Side-chain replacements in a minibinder against an acyl carrier protein

The starting design is an 85-residue helical minibinder, modelled against an acyl carrier protein from Actinomycetes (the target sequence may be one domain of the protein). All structures and binding effects described here are computed, not measured.

Target sequence: MPVESRDTVVKEVTRYIQDELLNGDRSAGLTTGTPLLGWGILNSIDTARLVGFIRERFGVRVPPGHIVEKHFKNIECIADLVVALSEAGARTEPARGET

Starting design: QSLEKLIKKFVKDALKFAKENLSPKGVDIIKDTLENIVEMVREAAAADDDDDDDDDIASDLLKEFKKDPDKVKDEVIDAFKKAAN

Predicted starting complex, target first:
């Protein structure tokens, strides 16, 4: 039914943040509830980078109107957004590049 | 001052830096990021009068871009210097 599970999205987004935004530094204790915006882990530029990763990895386009704090506050909120957008896309038409 | 002129200069300057300092793969990645930034700025500008919420990441980016586009450019460059290492 869904292309990717919420758990897979959480895992992949966490991995991206650790590798690309934190440069592999796991001593910060990143969790799925960590306030990304409040701790400065995710600024506007890094948010634009993350949106690009989401499109490449999951085939999900995040509309600019959804790039707001409630959706990008932490990894759990990001995963909820990705799953919701993926399910909307599967409902009307498949993303380009899907089989 | 036209927002589109600021956008064109911002993209041109950032790409020039990337081509001089990053690998071809790094240049491709920065282009994707710049396109997303431009999309965020254009969408925020289209909604400017009615949604002045401080919770809007794109609106905050637009405000900073209009105030000091060179600072935004430097932030993009710095992010890609870290990723290149």
């Amino acid at each position: 039914m869904p292309v990717e599970s919420r758990d897979t999205v959480v895992k992949e987004v966490t991995r991206y943040i650790q590798d690309e935004l934190l440069n592999g530094d796991r001593s910060a204790g990143l969790t799925t509830g960590t306030p990304l915006l409040g701790w400065g882990i995710l600024n506007s530029i890094d948010t634009a980078r993350l949106v690009g990763f989401i499109r490449e990895r999951f085939g999900v386009r995040v509309p600019p109107g959804h790039i707001v704090e409630k959706h990008f506050k932490n990894i759990e909120c990001i995963a909820d957004l990705v799953v919701a957008l993926s399910e909307a896309g599967a409902r009307t038409e498949p993303a380009r590049g899907e089989t | 001052q036209s927002l589109e002129k600021l956008i064109k200069k911002f993209v041109k300057d950032a790409l020039k830096f990337a081509k001089e300092n990053l690998s071809p793969k790094g240049v491709d990645i920065i282009k994707d990021t710049l396109e997303n930034i431009v999309e965020m700025v254009r969408e925020a500008a289209a909604a400017d009068d009615d949604d002045d919420d401080d919770d809007d990441i794109a609106s905050d980016l637009l405000k900073e871009f209009k105030k000091d586009p060179d600072k935004v450019k430097d932030e993009v460059i710095d992010a890609f210097k870290k990723a290149a290492n």

The binder meets the target mainly with helices 2, 3 and 4. On helix 2, T33, N36, I37 and M40 gather around target A48, E39 forms a salt bridge with target R61, and E43 rests on target P64. On helix 3, I57 sits among target L37, S44, T47, I67, V68 and F72, with L61 nearby on target S44. On helix 4, V76 and F80 lie against target I45 and R49, respectively. Each mutant is built from and compared with the reference, the best design up to that point, initially the starting design. Replacements are always in the binder.

1. The outcome of N36M, I57W, E75I and V76L is a large predicted loss of target engagement. The mutant cannot be placed reliably, so its contacts are unknown. Methionine lacks the amide with which N36 hydrogen-bonds to the backbone of target A48, and tryptophan may be too bulky for the space around I57. The helix 4 replacements, both near target I45, cannot be judged separately. The reference is unchanged.

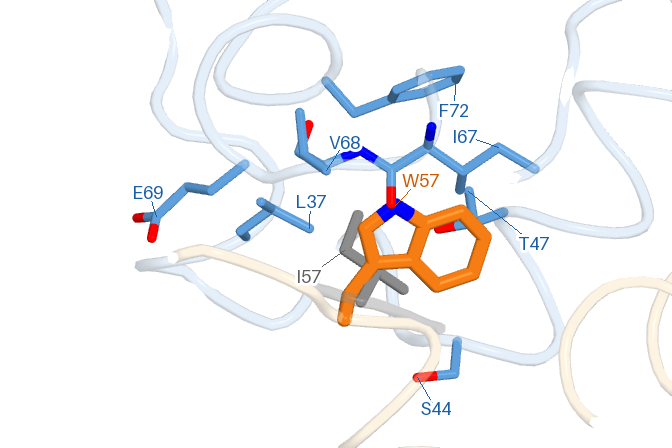
I57W laid onto the earlier design's pose near target L37, S44, T47, I67 and V68, with the old side chain gray, the new one orange and target residues blue. Only one of the repeated predictions is pictured each time, with dashes for its possible hydrogen bonds; the text follows the consensus of the predictions, so the two can differ.

2. For E39H, I57T, L61I and F80Y, the predicted direction of binding is sharply downward. No dependable model of the complex emerges. Threonine puts a smaller, polar side chain in the largely hydrophobic site of I57, a plausible cost. The mutant also gives up the acidic partner of target R61 and alters the residues lying on target S44 and R49, so the cause is unresolved. None is kept.

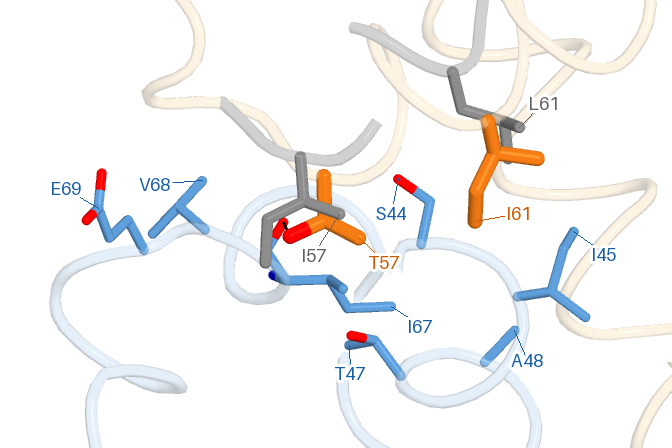
I57T and L61I near target S44, I45, T47, I67 and V68.

3. When I37L, D56E, V76E and A79I are introduced, predicted binding is greatly weakened. The mutant's position on the target is uncertain. In the reference, I37 lies against target A48, while D56 only grazes target I67 and V68, and A79 grazes target R49. V76E may be unfavorable because it sets a charge against hydrophobic target I45, although it is not tested alone. The reference stands.

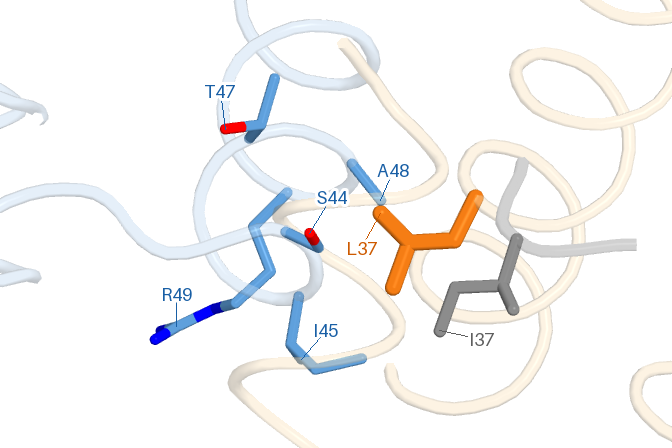
I37L laid onto the earlier design's pose near target S44, I45, A48 and R49.

4. The predicted effect of E39K, E43V, I57V and V76E on binding is strongly negative. Again, no trustworthy arrangement is found. Lysine reverses the charge facing target R61, valine at 57 offers its hydrophobic site one carbon less, and glutamate at 76 again faces target I45. Any of these, or the change beside target P64 at position 43, could contribute. All are discarded.

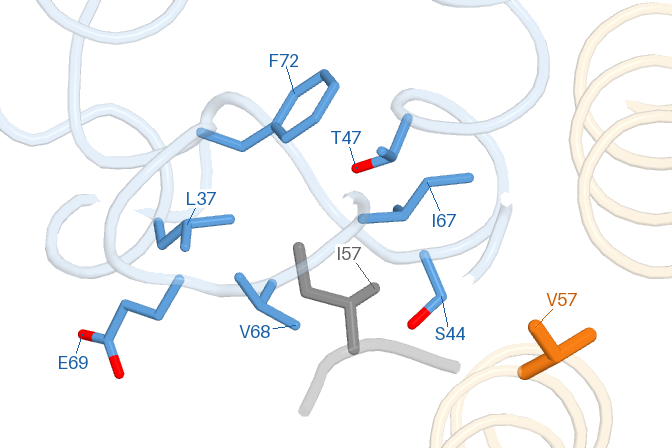
I57V laid onto the earlier design's pose near target L37, T47, I67, V68 and F72.

5. L61F produces a large predicted loss of engagement. The leucine rests against target S44, whereas the mutant has no well-defined placement. Because the replacement is made alone, the loss belongs to it. A rigid aromatic ring probably fits this spot less well than leucine and may disturb the seating of helix 3. L61 stays.

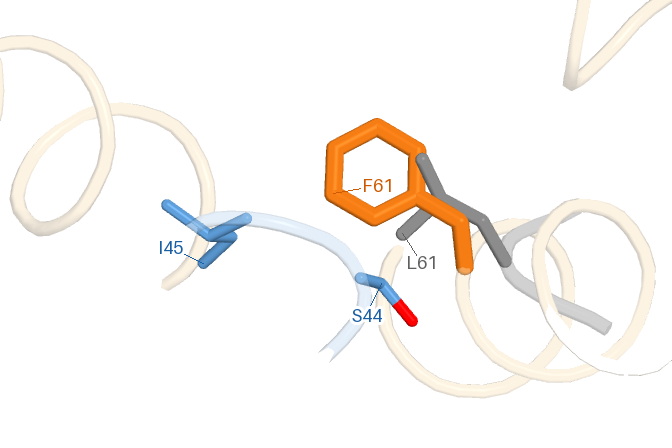
L61F beside target S44 and I45.

6. With E43Y, predicted binding moves upward. The glutamate touches only target P64, while the tyrosine covers both P64 and G65. Proline and glycine offer no charged partner for a carboxylate, but their ring and exposed backbone can accommodate a flat aromatic face, which likely explains the gain. This mutant becomes the reference.

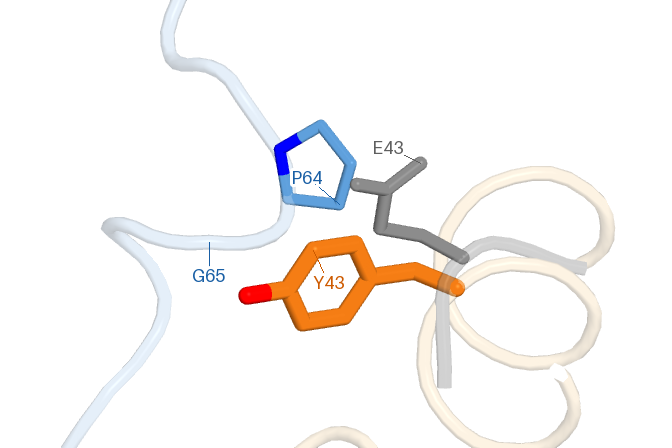
E43Y beside target P64 and G65.

7. When I37E, Y43N, E75W and K82V enter the reference, predicted binding is much weaker. The complex cannot be modelled with any certainty. Y43N removes the ring from target P64 and G65, and I37E places a charge against the methyl group of target A48, both plausible costs. E75 and K82 make only marginal contact in the reference, with target I45 and N23. The replacements are dropped.

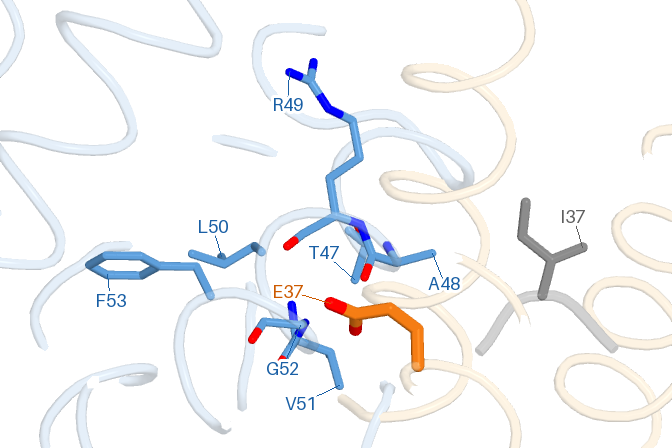
I37E laid onto the earlier design's pose near target A48, R49, V51 and G52.

8. The computed effect of A58K and V76L on binding is positive. A58 hardly reaches target I67, but the lysine hydrogen-bonds to the backbone of target P64 and I67 and lies along P64. Its long chain and terminal amine are well suited to reaching exposed carbonyl oxygens. L76 touches target I45, as the valine does. The new bonds make K58 the likelier contributor, though the pair is not separated. Both are carried forward.

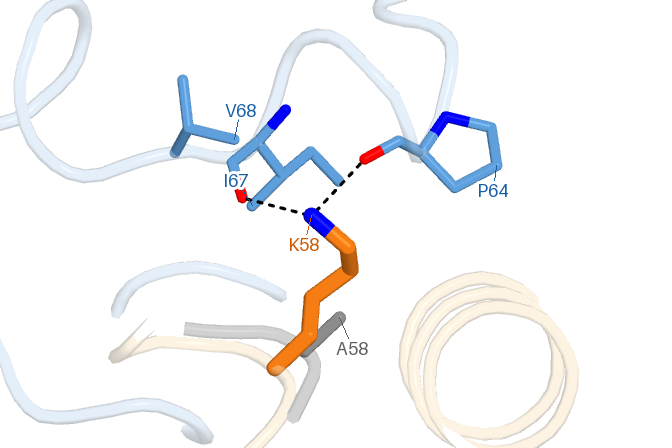
A58K near target P64, I67 and V68.

9. E39Y with K58A results in a predicted loss of engagement. Y39 trades the salt bridge with target R61 for a hydrogen bond and packing against that residue, and stays in contact with target P64. A58 gives up the lysine's backbone hydrogen bonds and merely brushes target I67. The result is consistent with a useful role for K58, although E39Y may share the cost. The reference is retained.

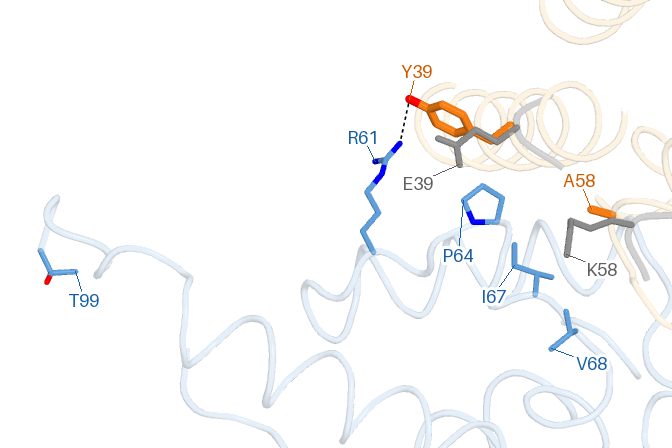
E39Y and K58A near target R61, P64, I67 and V68.

10. For K12E, predicted binding shows essentially no movement. Position 12 lies on helix 1, and neither lysine nor glutamate makes lasting contact with the target. A charge reversal at this distance from the interface appears to matter little. The reference keeps K12.

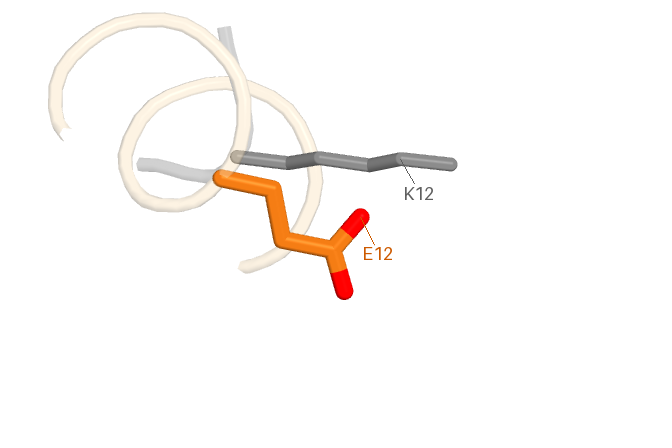
K12E, with no target residue close enough to be drawn.

11. On introduction of I37L, E39A, I57L and F80R, predicted binding is weakened. Residue 37 shifts from target A48 to I45. L57 keeps a backbone hydrogen bond to target S44 but loses target L37 and F72, suggesting that leucine fills the site less fully than isoleucine. A39 cannot pair with target R61, and R80 leaves target R49 to hydrogen-bond with target N23. Elsewhere, K58 no longer lies on target P64, and binder D32 approaches the like-charged target E56. The cost cannot be divided among these changes, and none is adopted.

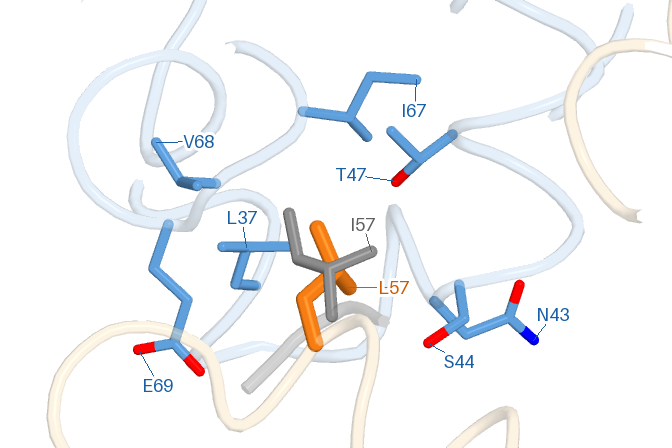
I57L near target L37, S44, T47, I67 and V68.

12. The modelled effect of I37M, L61F, F80W and A83M on binding is strongly negative. M37 stays on target A48, F61 reaches target I45 as well as S44, M83 meets target G52 and F53, and binder D60 gains a hydrogen bond to target S44. However, W80 comes away from target R49, T33 leaves target A48, and I57 loses its backbone bond to target S44. The larger side chains may shift the binder out of register despite the added contacts. L61F, harmful alone in mutant 5, is a likely contributor. The reference is unchanged.

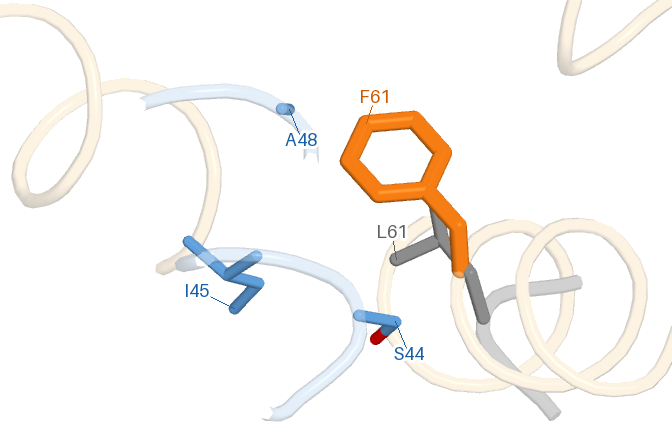
L61F near target S44, I45 and A48.

13. The outcome of I57V, K58Y, V72E and A79P is a large predicted loss. No credible docking is obtained. The mutant shrinks the hydrophobic side chain at 57, removes the amine that bonds to the backbone of target P64 and I67, and adds a charge near target I45. Proline at 79, where alanine touches target R49, may also distort helix 4. With so many possible causes, none is established, and the mutant is set aside.

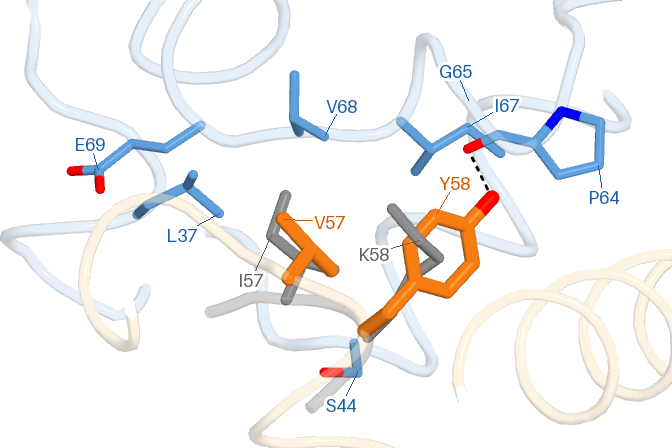
I57V and K58Y near target L37, S44, P64, I67 and V68.

14. For K5E, F17E, I29R and E39D, the predicted direction of binding is upward. Positions 5 and 17, on helix 1, have no persistent target contact before or after. R29 comes just within reach of target E56, which the isoleucine does not, and may add a weak attraction. The shorter D39 loses the salt bridge with target R61 and only skims target P64, so that bridge appears dispensable here. The contacts do not readily explain the gain. All four replacements enter the reference.

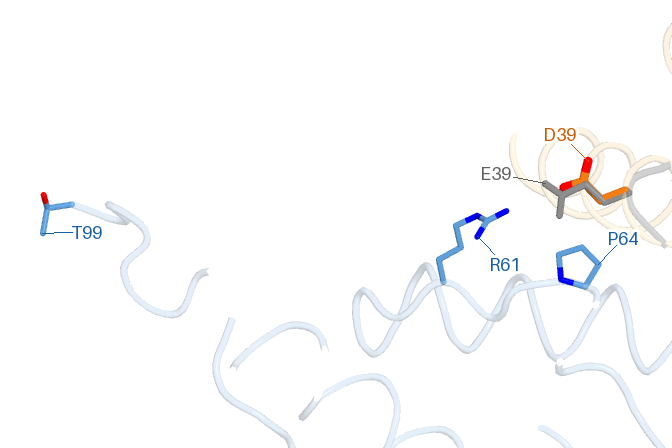
E39D near target R61 and P64.

15. When K58A and L61I are made together, predicted binding is weakened. A58 again forfeits the hydrogen bonds to the backbone of target P64 and I67. I61 still touches target S44, but I57 loses its backbone bond to that residue. Binder D55 gains a backbone hydrogen bond with target E69, while bringing their negative charges close. The parallel with mutant 9 supports the value of K58, though neither mutant isolates it. K58 and L61 remain.

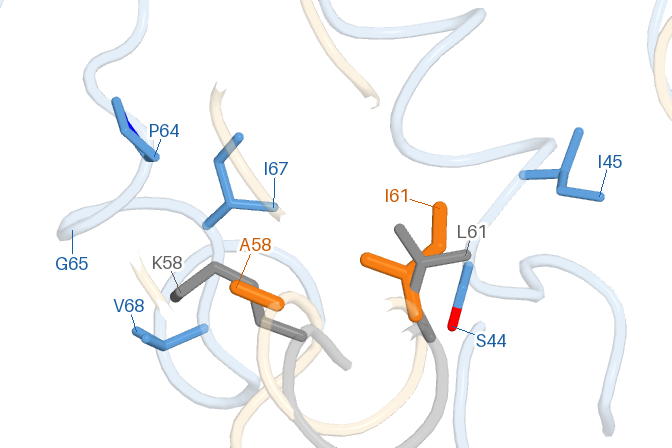
K58A and L61I near target S44, I45, P64 and I67.

16. The predicted effect of R29V, E75I, F80A and K82R on binding is negative. I75 lies on target I45, as the glutamate does. A80 is too short to cover target R49, and R82, replacing a lysine that grazes target N23, brings a positive charge close to R49. V29 loses the slight contact with target E56, and binder D32 now sits near that acid. The backbone bond from I57 to target S44 also disappears. Lost packing and charge repulsion could both contribute. The reference stands.

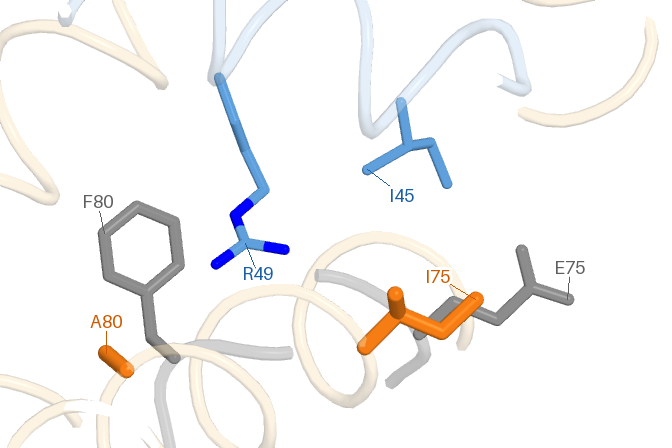
E75I and F80A near target I45 and R49.

17. T33Q gives a predicted loss of engagement. The threonine fits against target A48 and R49, whereas the glutamine exchanges this packing for a hydrogen bond to the A48 backbone. Binder L76 gains contact with target R49, but N36 no longer packs against target A48, and I57 loses its backbone bond to target S44. The longer side chain seems to unsettle its neighbors by more than its new bond repays. T33 is kept.

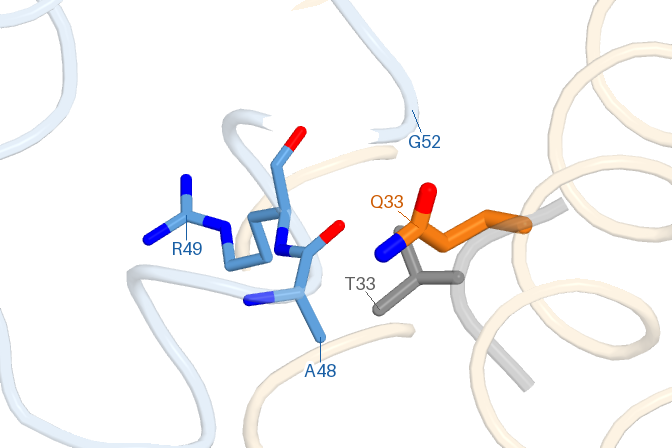
T33Q near target A48, R49 and G52.

The best design overall is mutant 14, which carries K5E, F17E, I29R, E39D, E43Y, A58K and V76L. It is predicted to bind far better than the starting design, and its interface is modelled with confidence.

Final design: QSLEELIKKFVKDALKEAKENLSPKGVDRIKDTLENIVDMVRYAAAADDDDDDDDDIKSDLLKEFKKDPDKVKDELIDAFKKAAN

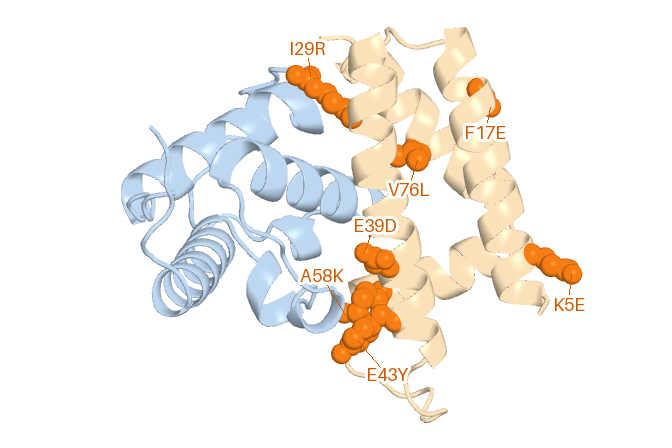
The final complex, with the target pale blue, the binder pale orange and side chains that differ from the start as orange spheres.

For this target, the predictions favor close, mostly nonpolar packing along the helix bearing target S44, I45, A48 and R49. Binder T33, N36, I37 and M40 surround target A48, and compact threonine does better than glutamine at 33. I57 occupies the site formed by target L37, S44, T47, I67 and V68, with leucine preferred to phenylalanine at neighboring position 61. Every mutant that alters I57 fares worse, though always alongside other replacements. Binder V72 and E75 lie on target I45, and A79 and F80 on target R49.

Around target P64, the predictions favor an aromatic ring at binder position 43 and, less directly, a lysine at 58 that reaches the target backbone. The final model has a salt bridge between binder E35 and target R55, while the one from position 39 to target R61 appears unnecessary. The clearest things to avoid are extra bulk at 61 and a longer polar side chain at 33. On the weaker evidence of combined replacements, the predictions also disfavor reshaping I57 or F80, placing acids against target I45 or A48, and bringing like charges near target R49 or E56.